Fitting a minibinder to a SinR family protein

A surface that mixes aromatic rings and prolines with hydroxyls, amides and exposed backbone poses a chemical problem: a binder must cover the greasy parts while offering hydrogen bonds to the polar groups it takes away from water. Here that surface belongs to a SinR family protein from Comamonadaceae, possibly a single domain of it. All structures and binding outcomes below are predictions, with no experimental measurements behind them.

Target sequence: MNKILFGYDLNKQGQDYAALIKRIQATFPNYWHCLDSTWIVETPSSATQVRDWLSPLIDSNDELFVVDITGKQAAWKGFTGTCSSWLSDNL

Starting minibinder, 86 residues: GESPRERRERLRSDLRFFMIEAVDFLKAKGVKNPITDGTKFTPENAEKLIALVEEVLRRSTDPKEVRYLRAFLRRFKKALAEYRAV

Computed backbone of the complex, before any changes:
């Protein structure tokens, strides 16, 4: 199982953030979304496949970055509760 | 909101991704992909992959894997049922 981090910058008005959030949550059984536009998901798939699934969900002028962080060291600051414990348990 | 046509197209896109994830999971488990036309979505192809993932779930002794596969199959089956209803 991979841990895939992705972040987006949505530049176009009329973009429905709530619909995007719901669709990501409906697709990935195990996710972290404690930053506004940054997610970590658990998936058997590659960063490329996650990018390809996300691309039609955003506009052509939006930016998307996707990286496989499986087995890499992580550090964080300021998260509490489940936002912090998820990172400890999954990364 | 979403029109019936938009809902069907959204569900098709999500179902194709669920199939890709199922194929990648099954490959990691050494299970042969039964689908001859790659990852093209059809309800029949999705059902074949669901059945194989269910077989892996039934035999799994890893609690984390069981938890993940149950949640994955619930999502995949829900999307397929919704697609058939549109």
């Amino acid at each position: 199982m991979n841990k895939i981090l992705f972040g987006y910058d949505l530049n176009k008005q009329g973009q429905d953030y709530a619909a995007l959030i719901k669709r990501i949550q409906a697709t990935f059984p195990n996710y972290w979304h404690c930053l506004d536009s940054t997610w970590i998901v658990e998936t058997p798939s590659s960063a490329t496949q996650v990018r390809d699934w996300l691309s039609p969900l955003i506009d052509s002028n939006d930016e998307l970055f996707v990286v496989d962080i499986t087995g890499k060291q992580a550090a964080w600051k300021g998260f509490t509760g489940t936002c912090s414990s998820w990172l400890s348990d999954n990364l | 909101g979403e029109s019936p046509r938009e809902r069907r197209e959204r569900l098709r896109s999500d179902l194709r991704f669920f199939m890709i994830e199922a194929v990648d999971f099954l490959k990691a488990k050494g299970v042969k992909n039964p689908i001859t036309d790659g990852t093209k979505f059809t309800p029949e192809n999705a059902e074949k992959l669901i059945a194989l993932v269910e077989e892996v779930l039934r035999r799994s002794t890893d609690p984390k894997e069981v938890r993940y596969l149950r949640a994955f199959l619930r999502r995949f089956k829900k999307a397929l049922a919704e697609y058939r209803a549109v």

The binder's first helix supplies most of the interface, reaching from target R23 and W53 to P44, while its third helix lies near target P29. Each variant makes one substitution in the template, meaning the best design so far, and is judged against it.

With R75→D, in the third helix, computed binding goes down. Arginine hydrogen-bonds to the backbone of target Q25 and lies along A26 through P29. The shorter, negatively charged aspartate reaches only A26 and apparently offers nothing in exchange.

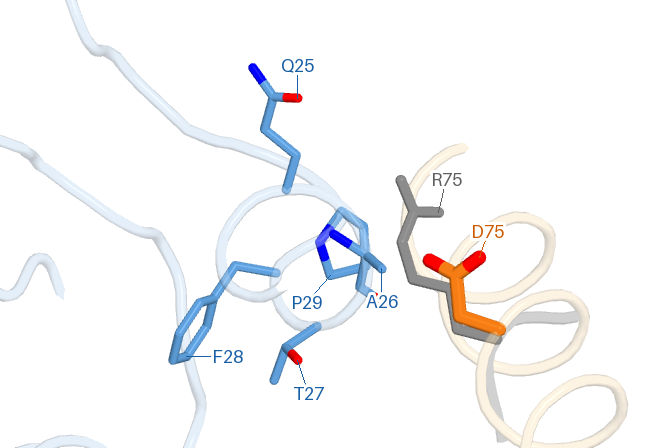
R75→D beside target Q25 through P29, with the old side chain gray, the new one orange and target residues blue. Only one of the repeated predictions is pictured each time, with dashes for its possible hydrogen bonds; the description keeps to bonds found in a majority of the models.

R75→I is predicted to bind much more weakly. Isoleucine touches only target P29, and its side chain cannot replace the hydrogen bond. In the first helix, binder R10 also loses its backbone hydrogen bond with target R23.

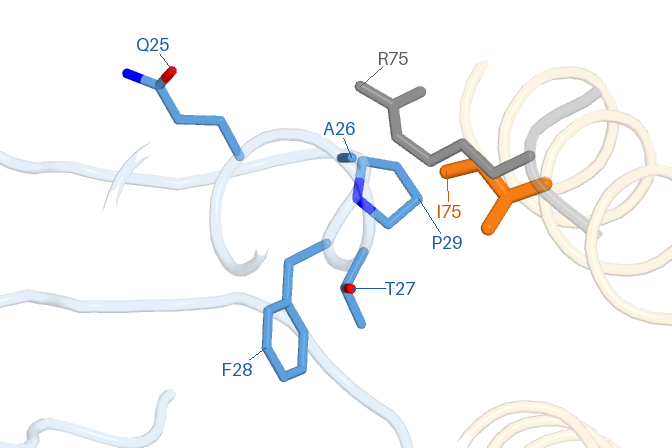
R75→I with target Q25 through P29.

R75→V is strongly disfavored by the calculation. No reliable bound arrangement emerges, so contacts cannot explain the result, though valine shares isoleucine's branched, nonpolar character.

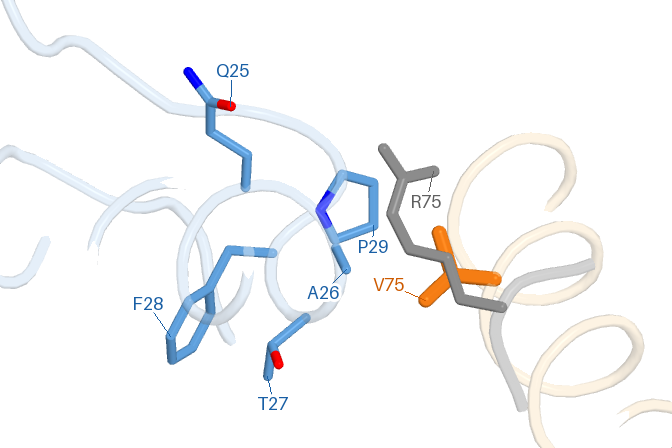
R75→V near target Q25 through P29.

R75→N is expected to enhance affinity, and it enters the template. Asparagine trades arginine's broad contact for a hydrogen bond to the backbone of target A26. Its amide can donate to a carbonyl, which the similarly sized aspartate cannot, suggesting that a well-placed donor matters more here than bulk.

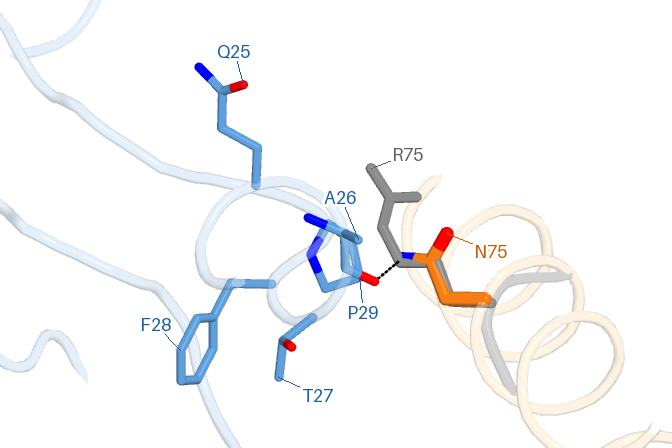
R75→N alongside target Q25 through P29.

With D24→Y, in the first helix, computed binding drops sharply. Aspartate hydrogen-bonds to target S45 and Q49. Tyrosine keeps the Q49 bond and the contact with P44 but gives up S45, while binder I20 parts from target Q49. The ring may be too large for this polar spot.

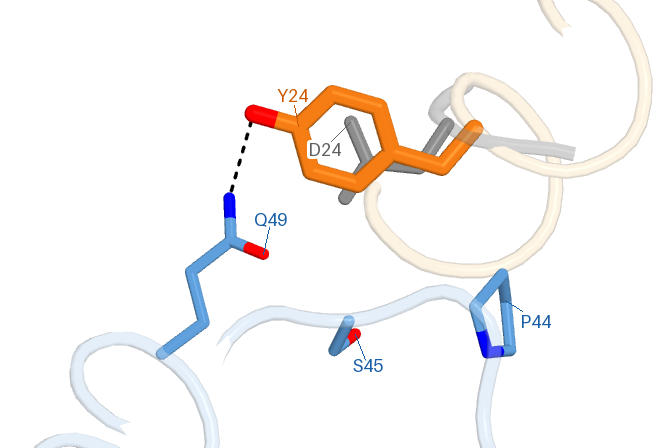
D24→Y with target P44, S45 and Q49.

F17→M is predicted to be neutral, so phenylalanine stays. From the middle of the first helix, its ring meets target T27, F28, Q49, V50 and W53. Methionine retains T27, F28 and W53, and its neighbors pick up contacts, although binder Y68 lets go of target E42. A flexible hydrophobic chain seems able to do much of the ring's job.

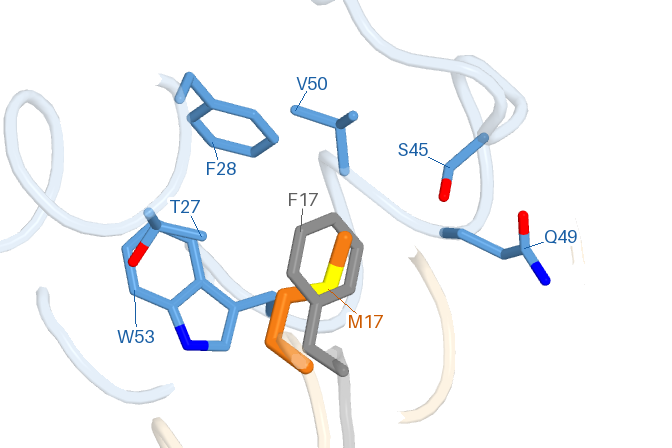
F17→M among target T27, F28, Q49, V50 and W53.

S13→Y leaves computed binding about the same and is not kept. Serine, in the first helix, only grazes target R23 and W53. Tyrosine rests against target W53 and P56 and hydrogen-bonds to the backbone of D52 and W53. The added contacts bring no clear gain, perhaps because immobilizing and dehydrating a large side chain has its own cost.

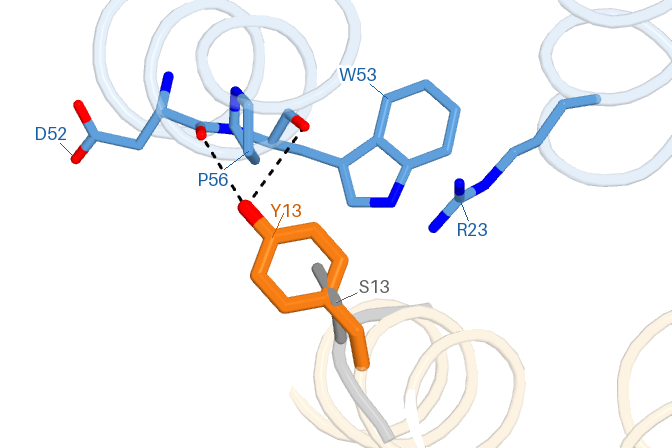
S13→Y with target R23, D52, W53 and P56.

I20→L is predicted to be deleterious. Isoleucine sits against target Q49, which leucine hardly reaches, and binder D24 loses its hydrogen bond to target S45. These side chains are isomers, so shape probably matters at this first-helix position.

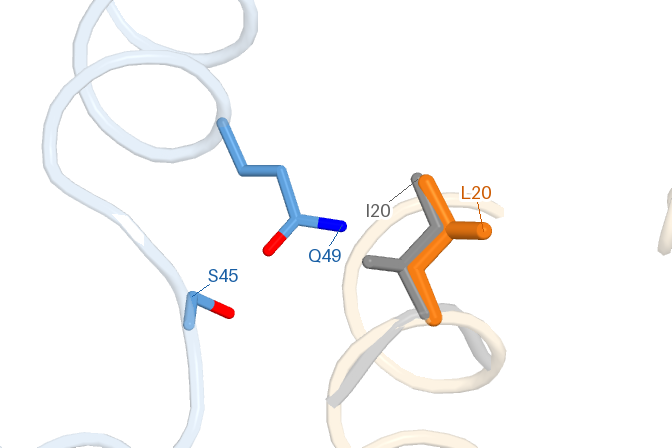
I20→L beside target S45 and Q49.

F18→R is expected to reduce affinity greatly. Phenylalanine, in the first helix, covers target T27. Arginine keeps that contact, adds a hydrogen bond and reaches A26, but binder F17, I20 and D24 lose touch with target V50, Q49 and P44, respectively. Accommodating the long, charged chain may unsettle the rest of the helix.

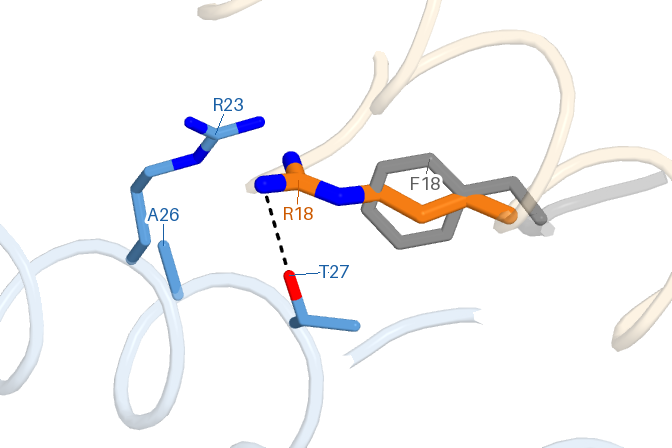
R23, A26 and T27 of the target around F18→R.

For F17→L, computed binding goes down steeply. Of the ring's partners, leucine keeps only target W53, and binder D14 loses its hydrogen bond to that tryptophan. Since methionine is tolerated, the position seems to need a hydrophobic chain that reaches target T27 and F28 as well.

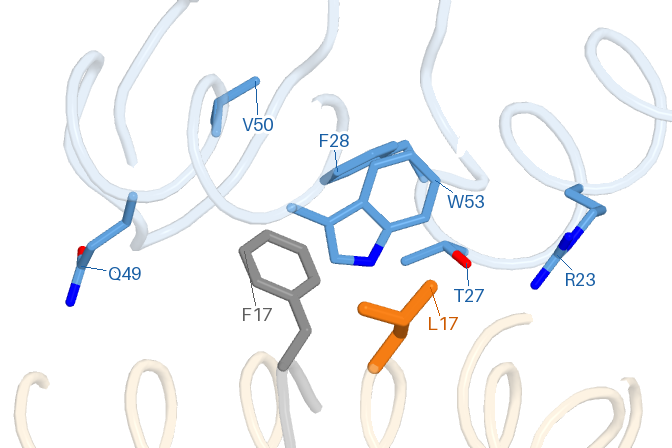
F17→L among target T27, F28, Q49, V50 and W53.

F18→L is predicted to bind more weakly. Leucine only brushes target T27, and the bond from binder D24 to target S45 disappears. Together with the arginine result, this suggests that a broad nonpolar face suits position 18.

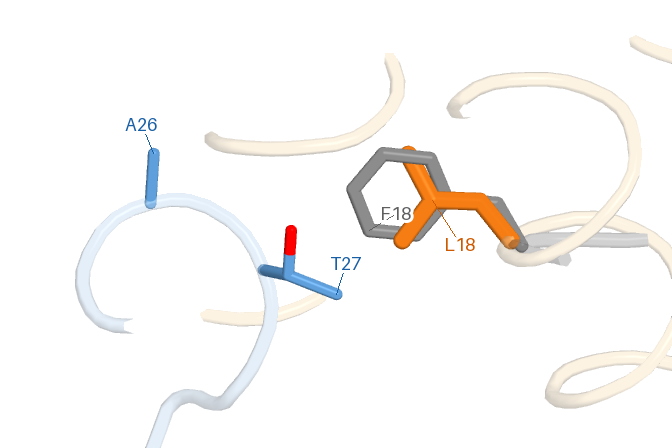
F18→L next to target A26 and T27.

E21→D is heavily disfavored by the calculation. Glutamate extends from the first helix to hydrogen-bond with target T43 and lie against P44. The aspartate variant yields no trustworthy complex to inspect. It keeps the charge but is one methylene shorter, so insufficient reach is a plausible cause.

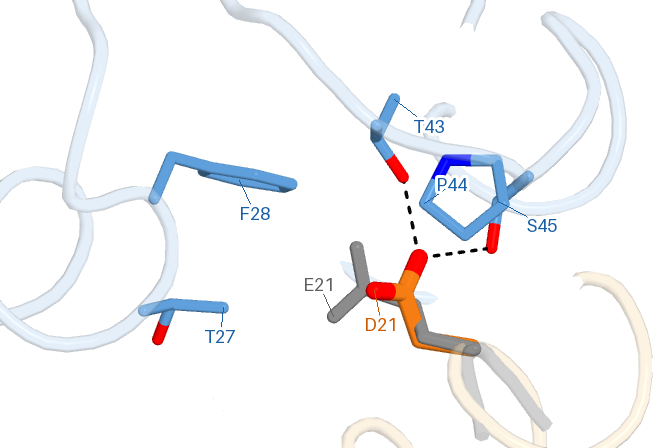
E21→D near target T43, P44 and S45.

I20→M is expected to reduce affinity. Methionine still contacts target Q49, yet binder D24 again loses its bond to target S45. Isoleucine, branched close to the backbone, may hold this region in place better than either methionine or leucine.

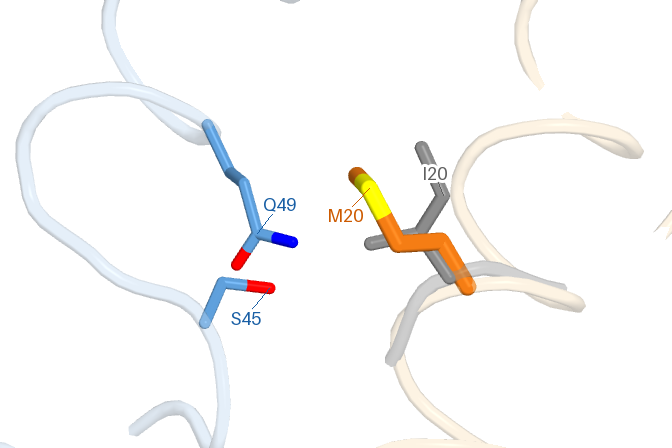
I20→M with target S45 and Q49.

E21→L is predicted to be strongly deleterious. Leucine preserves the contact with target P44 but cannot hydrogen-bond to T43, and binder F17 and I20 slip from target V50 and Q49. Nonpolar contact alone appears inadequate here.

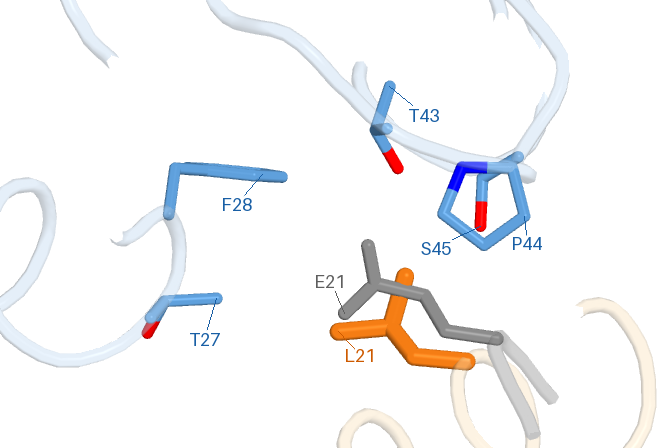
E21→L beside target T43, P44 and S45.

With F25→I, farther along the first helix, computed binding goes down. Both side chains touch target P44, so the direct contacts explain little. The bond between binder D24 and target S45 is lost once more, which may contribute.

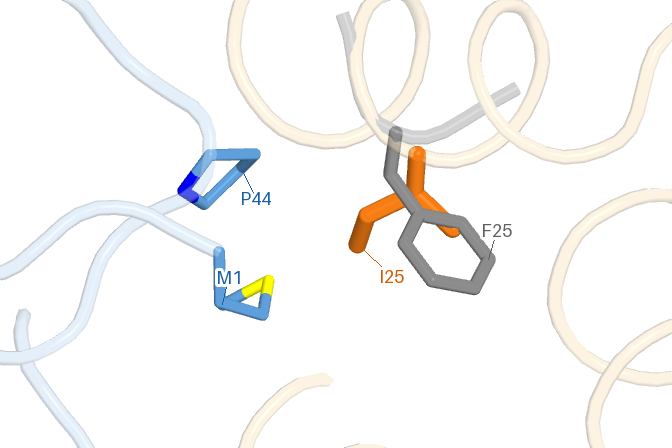
F25→I with target M1 and P44.

E21→Q is predicted to bind more tightly and becomes the template. Glutamine keeps the hydrogen bond to target T43 and the contact with P44, while also touching F28 and bonding to the backbone of T27. It has glutamate's length but can donate hydrogen bonds as well as accept them, which likely explains the gain. Elsewhere, binder F17 and D24 settle against target S45 and binder N75 against target A26, though binder Y68 loses its bond to the backbone of target E42.

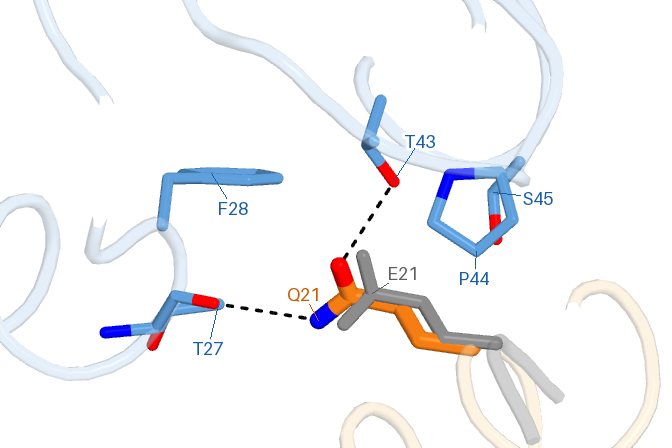
E21→Q among target T27, F28, T43 and P44.

The best design is E21→Q + R75→N. It is predicted to bind far more tightly than the starting minibinder, and its interface is modelled with confidence.

Final sequence: GESPRERRERLRSDLRFFMIQAVDFLKAKGVKNPITDGTKFTPENAEKLIALVEEVLRRSTDPKEVRYLRAFLRNFKKALAEYRAV

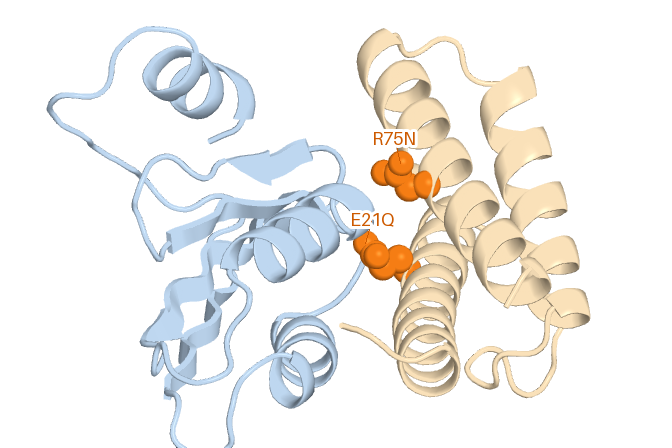
The final complex, with the target pale blue, the binder pale orange and the side chains of E21→Q + R75→N as orange spheres.

Against this target, the predictions favor hydrophobic contact along the first helix, supported by amides that reach the target's backbone. Binder position 17 wants phenylalanine or methionine spanning target T27, F28 and W53. Among the residues tried, phenylalanine does best at binder positions 18 and 25, over target T27 and P44, and isoleucine at position 20, against target Q49. Glutamine at binder position 21 links target T43 with the T27 backbone, and asparagine at position 75 engages the backbone of target A26.

The calculations also favor keeping binder D24, whose hydrogen bond to target S45 vanishes in several disfavored variants. Binder D14 forms a salt bridge with target R23 and a hydrogen bond with W53, and binder Y68 and A71 cover target P29, but these positions remain untested. The changes predicted to be worth avoiding are leucine at 17, 18, 20 or 21, arginine at 18, methionine at 20, aspartate at 21 or 75, tyrosine at 24, isoleucine at 25, and branched nonpolar chains at 75. On this surface, reach, shape and well-placed donors appear to count for more than simply adding contacts.